Reshaping an antibody Fv against a MYM-type domain-containing protein

Our starting design is an antibody Fv, set against the strands and neighbouring loops of a MYM-type domain-containing protein from Haloferacaceae. Every structure here is a prediction, and every effect on binding is judged from those models rather than measured.

The target: MPLSEYTGQSPLGNEDATVVRVVPHRLWQPGQTRTEACTNCGEELVLSEEHLLVVLEERGTRTRRYFSEESCIRAWLGEEKQD

The starting design: VH: QVQLPESGPRLVKPSETLSLTCSVSGESINSSNDEWTWIRQHPGKGLEWIGNIDYTGVTYYSPSLKTRLTISIDTSKNQFYLRLNSATAADTAVYYCAREREYASESHPSILIIDVWGQGTTVTVSS VL: DIVMTQSPLSLPVTPGEPASISCRSSQSVVNRDGVTYLDWYLQKPGQSPQLLIYLVSNRFSGVPDRFSGSGSGTYFTLKISRVEAEDVGVYYCMQNLRIPYTFGQGTKVEIK

The two are predicted to dock like this:
């Protein structure tokens, strides 16, 4: 499923937020390894290693959310329950 | 060592299009860690955010300029652009390009901050 | 638009003395995640702006520790514990929570 197919969707339970972009992502910072939790499952993500970035827009505010894998994005959007 | 020189015509006639180029050197603009920003400073006044663009072409525009404004990006040339249609004297300003860079901290989620500015280029809109 | 209001607009200082600049926002600049999107910039004479403080209180790389930021909600302060001659210029607060991102009108710090 192309990552661009998520654009325009809203997270389940938050209709005011819209996915603007989904891309493969990593963050390099000198001398330190940073982590973030996956937005869906809470798994620790090492930001210097590849993961997924979702950019959301809600009422003029943009936020960056990180996901371990594409299935976590689908679950967070409410798509995994279709089967 | 990243540099963001702005270029374009320094004099623009009223009703014509103001067009500027930011040529990014010292790093690639083809990165999910950055967004690329235009900010202007009116004579003797403060700073005004114009808008930004990311490497995929997604833009955000100041609502006051949105109907006249186009920001575009060419990752193969490592450049991004400002076009402001129907220029008036109110558009006379120093125009800066800037980098919004992702920073992560143990005390804060990852955020974008404006950490590098170009030297600025003065554009005068006059007959 | 979130209006950012600085005080004072002109701040003559004596080297070695402290200085304080306030910034008020017309709306909260705190996001739902609890992060406060308030940054401070300095524009030295003849130069482009440079980042001093981000997210209220974080000094950017290379910024001397005489600069500190504080505040919450809608009221923020930049302090210089001992002003040096190189600190002259115009100081701006900025919110980057909500588009359009907006700057205060600036505080001109100069040696008296």
């Amino acid at each position: 499923m192309p990552l661009s197919e998520y654009t325009g969707q809203s997270p389940l339970g938050n209709e005011d937020a819209t996915v603007v972009r989904v891309v493969p992502h990593r963050l390099w910072q000198p001398g330190q390894t940073r982590t973030e939790a996956c937005t869906n499952c809470g798994e620790e993500l090492v930001l210097s290693e590849e993961h997924l970035l979702v950019v959301l827009e809600e009422r003029g505010t943009r936020t960056r959310r990180y996901f371990s894998e594409e299935s976590c994005i689908r679950a967070w959007l409410g798509e995994e329950k279709q089967d | 060592q990243v540099q963001l020189p702005e270029s374009g015509p320094r004099l623009v006639k009223p009703s014509e299009t103001l067009s500027l180029t930011c040529s990014v050197s010292g790093e690639s603009i083809n990165s999910s860690n950055d967004e690329w920003t235009w900010i202007r400073q009116h004579p003797g006044k403060g700073l005004e955010w114009i808008g930004n663009i990311d490497y995929t072409g997604v833009t955000y525009y100041s609502p006051s300029l949105k109907t006249r404004l186009t920001i575009s990006i060419d990752t193969s040339k490592n450049q991004f652009y400002l076009r402001l249609n129907s220029a008036t004297a109110a558009d006379t300003a120093v125009y800066y390009c800037a980098r919004e860079r992702e920073y992560a901290s143990e005390s804060h989620p990852s955020i974008l901050i404006i950490d590098v500015w170009g030297q600025g280029t003065t554009v005068t809109v006059s007959s | 638009d979130i209006v950012m209001t600085q005080s004072p607009l002109s701040l003559p200082v004596t080297p070695g003395e402290p200085a304080s600049i306030s910034c008020r926002s017309s709306q909260s600049v705190v996001n739902r995640d609890g992060v406060t999107y308030l940054d401070w910039y300095l524009q030295k004479p003849g130069q482009s702006p440079q980042l001093l403080i981000y997210l209220v209180s974080n000094r950017f790389s290379g910024v001397p520790d005489r600069f500190s930021g504080s505040g919450s909600g809608t009221y923020f302060t930049l302090k210089i514990s001992r002003v040096e001659a190189e600190d002259v210029g115009v100081y701006y607060c900025m919110q980057n929570l909500r588009i359009p991102y907006t700057f205060g009108q600036g505080t001109k710090v100069e040696i008296k």

Numbering is sequential along each chain. Binder residues carry VH or VL, and bare numbers belong to the target.

Look first at the charges. VH E35 pairs with R21 and R62, VH D54 with R21, VH E102 with R64, and VH E106 with R34. Between them, CDR-H1 meets H25 and R26, while CDR-H3 lies over L27 and Y66. On the light side, CDR-L3 follows the turn from R59 to R62, and VL R32 pairs with E58. We compare each design with the parent, meaning the best design so far.

Design 1. The VH T56W plus VH A104L variant will presumably bind far more weakly than the parent. In CDR-H2, tryptophan extends the threonine's contact with R21 to V23. In CDR-H3, leucine meets L27, R34 and L47, but the backbone hydrogen bond to Q29 disappears. The extra bulk may displace a loop, though we cannot say which swap is responsible.

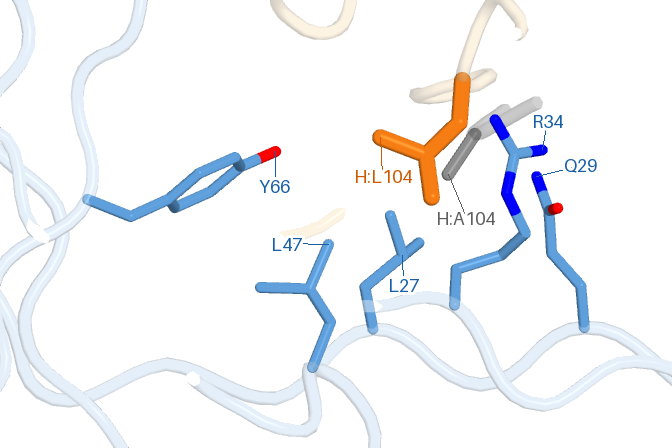
VH A104L beside L27, Q29, R34 and L47, with the old side chain gray, the new one orange and target residues blue. Throughout, dashed lines are the polar contacts of just the one model drawn; a bond that most other predictions lack is treated as absent in the text.

Design 2. With VL L97W introduced in CDR-L3, predicted affinity holds about steady. Tryptophan rests against T61 as leucine did, without the backbone hydrogen bond, and VL R98 now leans on T61 too. It looks like an even trade, and we keep the parent.

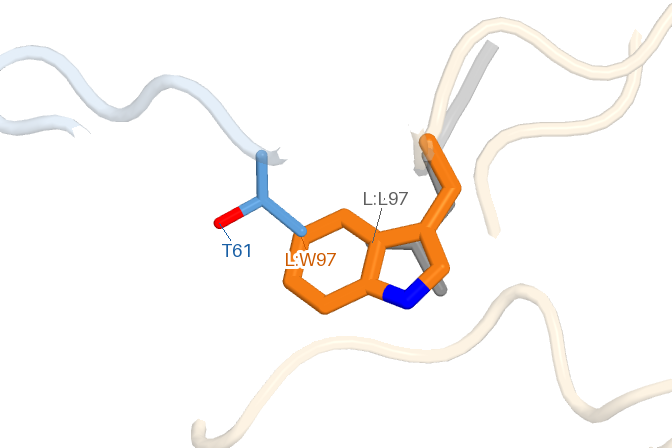
VL L97W next to the target's T61.

Design 3. VL R32E versus the parent: roughly equivalent in predicted binding. This CDR-L1 swap replaces the salt bridge to E58 with neighbouring negative charges, and VL Y101 loses its hydrogen bond to R62. You would expect a penalty, and the contacts don't explain its absence. The swap is not kept.

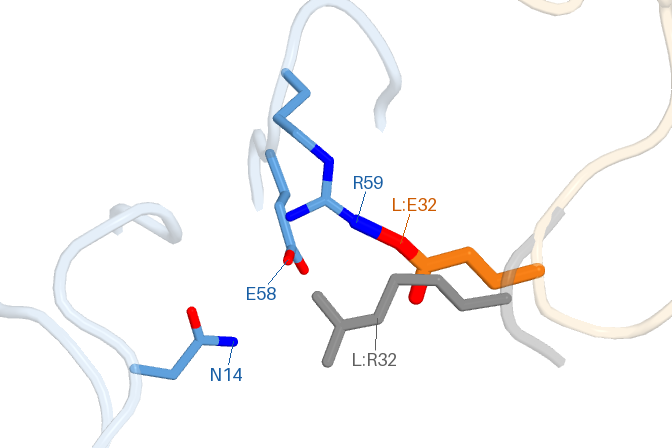
VL R32E with N14, E58 and R59.

Design 4. If we apply VH T56H and VH E102V, predicted binding goes down sharply. The model cannot place this variant reliably, so we can only read the old contacts. The threonine lay against R21. The CDR-H3 glutamate paired with R64, hydrogen-bonded to H25 and Y66, and touched L27. Valine cannot do that polar work, a plausible cause, although the histidine may also contribute.

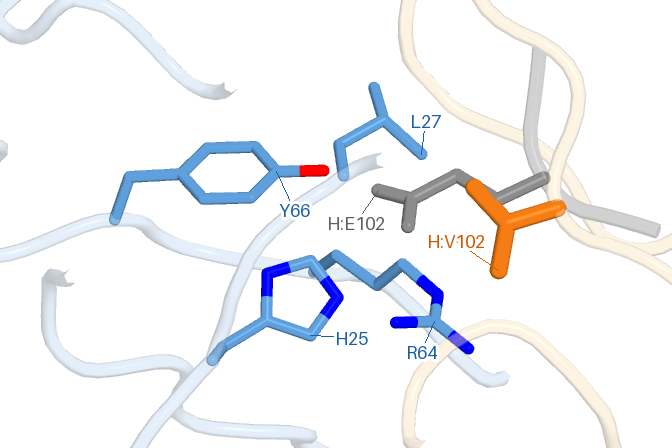
VH E102V among H25, L27, R64 and Y66.

Design 5. The VH N33A plus VH E102W variant is expected to bind much more weakly than the parent. Again the binding geometry is uncertain. Alanine cannot make the CDR-H1 asparagine's hydrogen bond to the R26 backbone, and tryptophan offers R64 no negative charge. Both replacements of VH E102 suggest that its acid matters, but neither is tested alone.

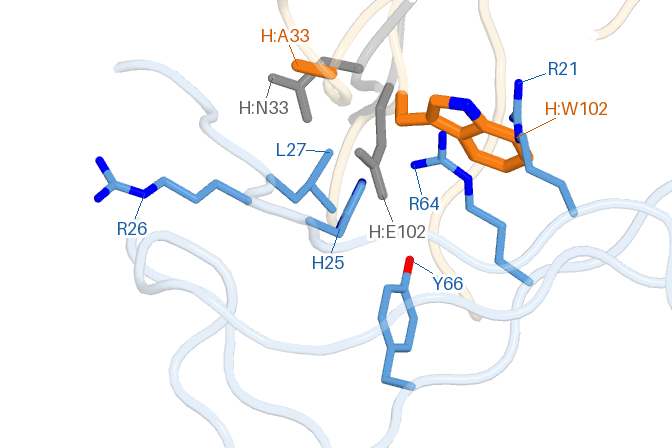
VH E102W and VH N33A near R21, H25, R26, L27 and R64.

Design 6. With VH Y55R introduced, computed affinity falls steeply. The CDR-H2 tyrosine only grazes V23 and P24, yet without it no dependable complex emerges. Perhaps a positive charge is unwelcome on this arginine-rich face, or perhaps the ring supports its own loop.

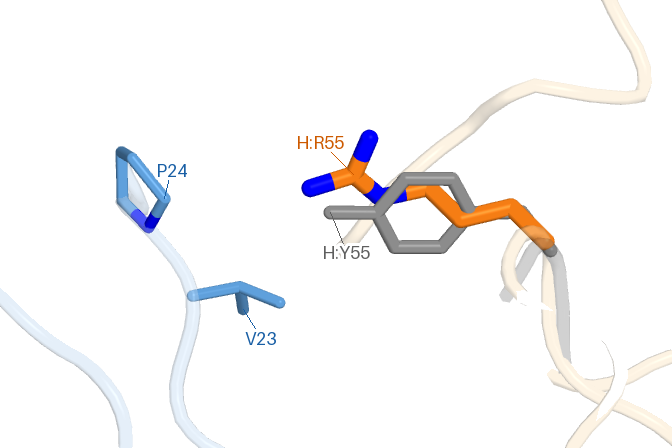
VH Y55R near V23 and P24, with the variant overlaid on the earlier design's pose.

Design 7. VH V58I with VL N31G, versus the parent: weaker in the prediction. In CDR-H2, isoleucine skims V20 and R21 just as valine did. In CDR-L1, glycine gives up the asparagine's faint contact with T61 and T63. Such small changes explain little, though glycine could loosen the loop.

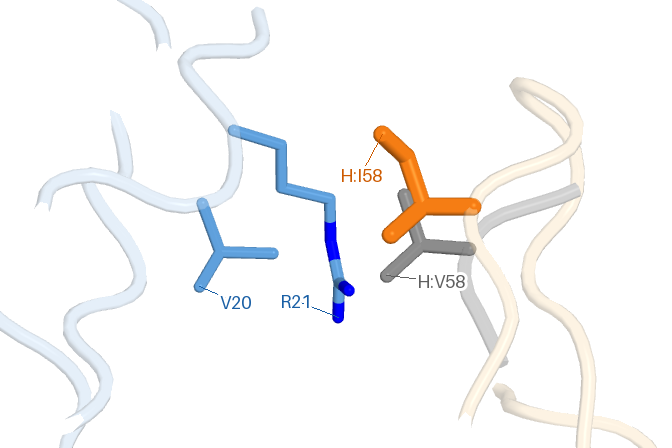
VH V58I beside V20 and R21.

Design 8. Apply VH S32L and VH Y60Q, and binding is predicted to go down. Leucine in CDR-H1 still touches H25, but the hydrogen bonds to H25 and R64 go. Glutamine in CDR-H2 keeps the tyrosine's contact with R62 and loses E57. VL Y101 also lets go of R62, while VL I99 settles against G60. Either swap could account for the decline.

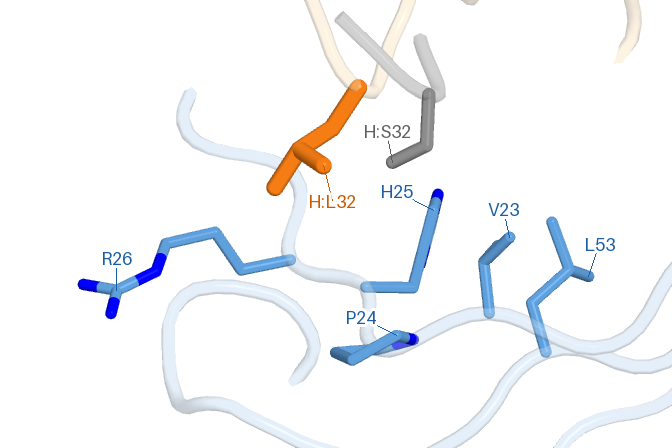
VH S32L with V23, P24, H25 and R26.

Design 9. The VH S110A variant will presumably bind on par with the parent. Alanine sits against Y66 as this CDR-H3 serine did, and the VH A104 backbone gains a hydrogen bond to R34. The hydroxyl seems dispensable, but removing it brings no advantage, so the parent stays.

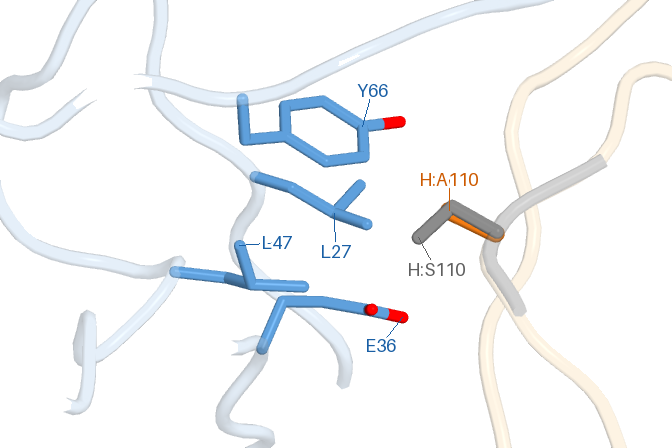
VH S110A facing L27, E36, L47 and Y66.

Design 10. With VH S110P introduced, predicted affinity rises. Where serine met only Y66, proline also reaches E36 and L47. New hydrogen bonds join the VH H108 backbone to R34 and VH N33 to the W28 backbone, and VH A104 meets Q32, although VL L97 loses its bond to T61. The compact ring probably fills this patch while steadying CDR-H3, which alanine would not do as well. This becomes the parent.

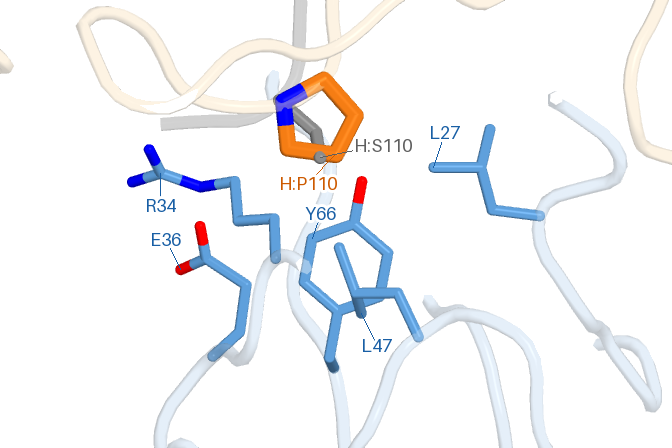
VH S110P among L27, R34, E36, L47 and Y66.

Design 11. VH S32M with VL L97W, versus the new parent: stronger predicted binding. Methionine lies along both H25 and R26, giving up the serine's backbone bond to R64. Tryptophan sits against T61, which leucine now only brushes. Meanwhile VH Y55 slips off V23 and VL Y101 off R62. The tryptophan was neutral earlier, which hints at the flexible methionine, but the parent has changed since then. We carry both forward.

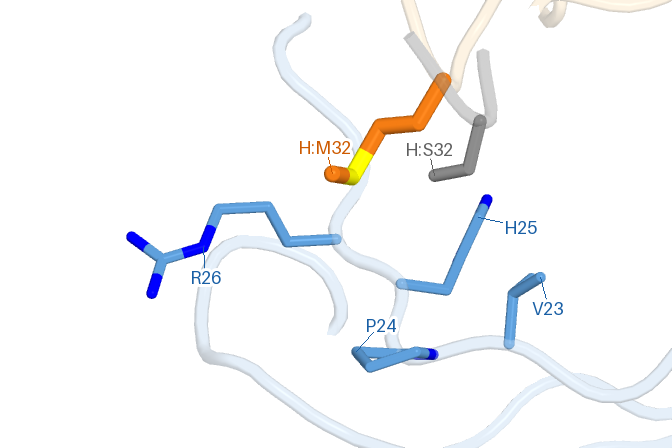
VH S32M alongside V23, P24, H25 and R26.

Design 12. If we apply VH S105T, modelled binding stays about flat. This CDR-H3 position holds R34 through its backbone, before and after, so an added methyl group presumably matters little. VH Y103 picks up a contact with Q29, but we stay with the parent.

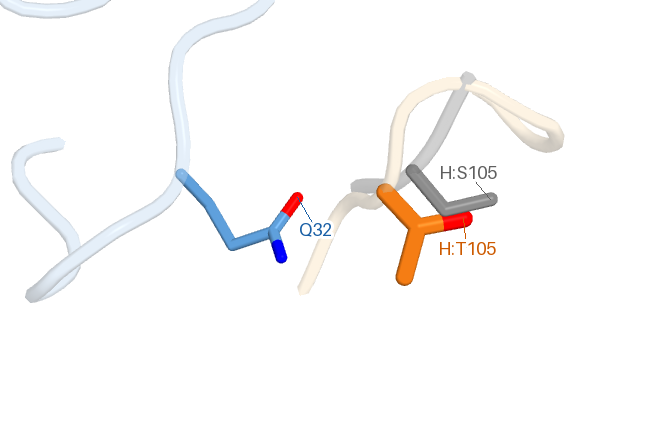
VH S105T near the target's Q32.

Design 13. The VH T56F plus VH S107V variant is expected to bind far more weakly than the parent. Phenylalanine presses on R21 and V23, which threonine only skims in this parent, and valine in CDR-H3 loses a slight contact with R34. Notice the neighbours: VH E35 loses its salt bridge to R21, VH D54 no longer nestles against it, and VH M32 leaves R26. VL Y101 does regain R62. The ring may be crowding R21 away from its acidic partners, though the valine could share the blame.

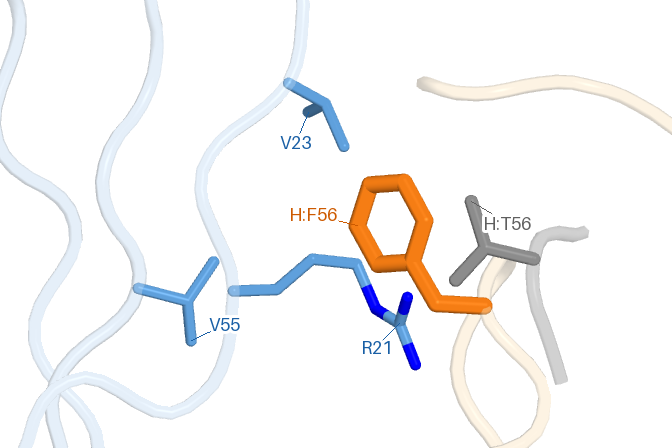
VH T56F with R21, V23 and V55.

Design 14. With VH H108N introduced, computed affinity is essentially unchanged. Asparagine keeps the histidine's backbone hydrogen bond to R34. Once more, this stretch of CDR-H3 seems to work through its main chain, and the parent stands.

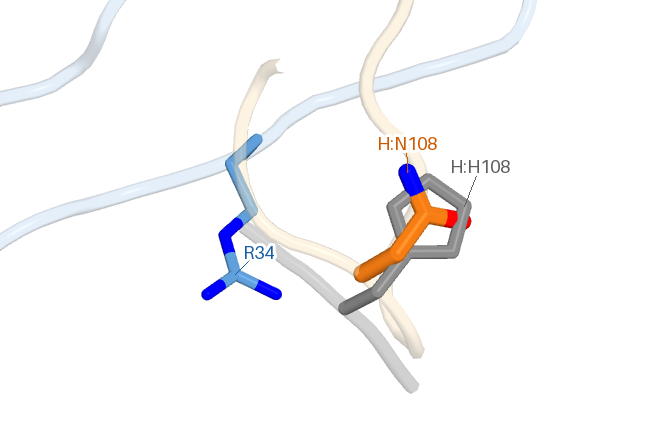
VH H108N beside R34.

Design 15. VH V58T with VL Y37L, versus the parent: stronger in the prediction. Threonine, a polar counterpart of valine, still only brushes V20 and R21, and now R62 as well. The CDR-L1 position has no lasting target contact as either tyrosine or leucine. The gains lie elsewhere: VH E102 closes against R64, and VL R32 rests on E58 and hydrogen-bonds to T61. That suggests the loops settle differently, though we cannot assign it to either swap. Both enter the parent.

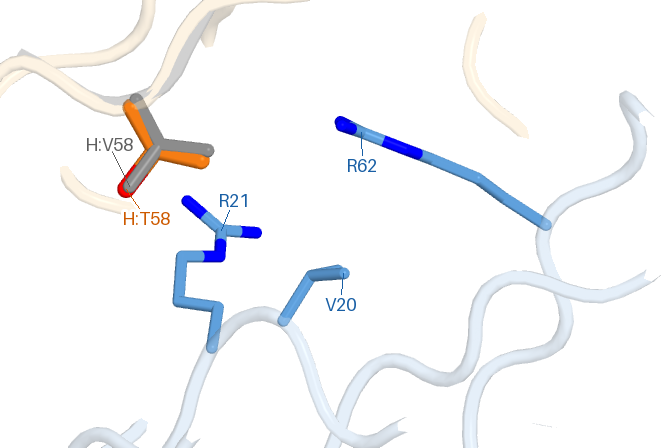
VH V58T near V20, R21 and R62.

Design 16. Apply VH T56M and VH P110V, and predicted binding drops a long way. Methionine loses even the threonine's light touch on R21 and V23. Valine meets L27 and R64 instead of proline's L47 and Y66. VH E35 gains a salt bridge to R62, but hydrogen bonds break between VH N33 and W28, VH T59 and R62, and VH Y60 and E57. Either swap may have shifted the fit.

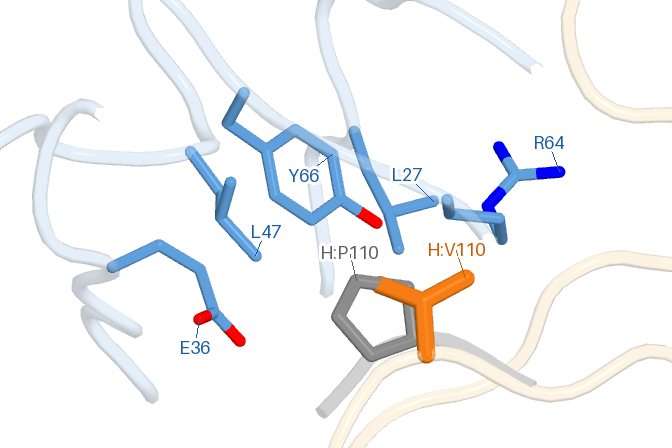
VH P110V with L27, E36, L47, R64 and Y66.

Design 17. The VH P110M plus VL R32S variant will presumably bind much more weakly than the parent. Its placement is too uncertain to show new contacts. Methionine removes the ring that sat against L47 and Y66, and serine removes an arginine engaging E58, T61 and T63. That arginine was replaceable earlier but has more partners now, so both losses may count.

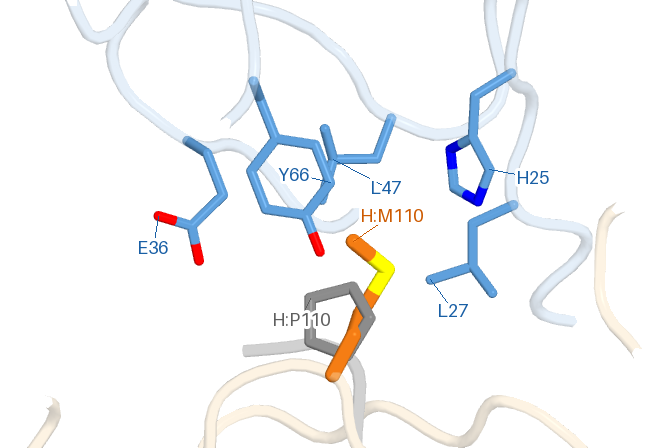
VH P110M among H25, L27, E36, L47 and Y66.

Our best overall is design 15, which carries VH S32M, V58T and S110P with VL Y37L and L97W. Its interface is modelled with confidence, and its predicted binding is far better than at the start.

The final design: VH: QVQLPESGPRLVKPSETLSLTCSVSGESINSMNDEWTWIRQHPGKGLEWIGNIDYTGTTYYSPSLKTRLTISIDTSKNQFYLRLNSATAADTAVYYCAREREYASESHPPILIIDVWGQGTTVTVSS VL: DIVMTQSPLSLPVTPGEPASISCRSSQSVVNRDGVTLLDWYLQKPGQSPQLLIYLVSNRFSGVPDRFSGSGSGTYFTLKISRVEAEDVGVYYCMQNWRIPYTFGQGTKVEIK

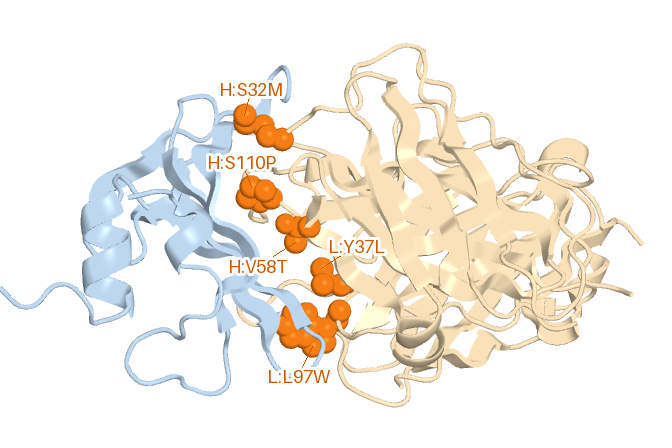
The whole final complex, with the target pale blue, the binder pale orange and side chains that differ from the start as orange spheres.

So what does this target want? The predictions favor acids facing its arginines: VH E35 and VH D54 at R21, VH E102 at R64, and VL D33 at R65. They favor proline at VH 110, against L47 and Y66, the only swap that improves a design on its own. Next to it, CDR-H3 holds R34 largely through its backbone and tolerates conservative changes at VH 105 and 108.

The favored design also keeps VH N33 bonded to the backbone of R26 and W28, with VH Y60, VL R32 and CDR-L3 gripping the turn from E57 to T63. Methionine at VH 32 and tryptophan at VL 97 supply nonpolar contact and are supported as a pair, as are threonine at VH 58 and leucine at VL 37.

The predictions argue against arginine at VH 55. More tentatively, since these swaps always come with another, they argue against enlarging VH T56, removing the acid at VH 102, or replacing the proline at VH 110. On this face, added bulk looks useful only where it leaves the surrounding charge pairs largely in place.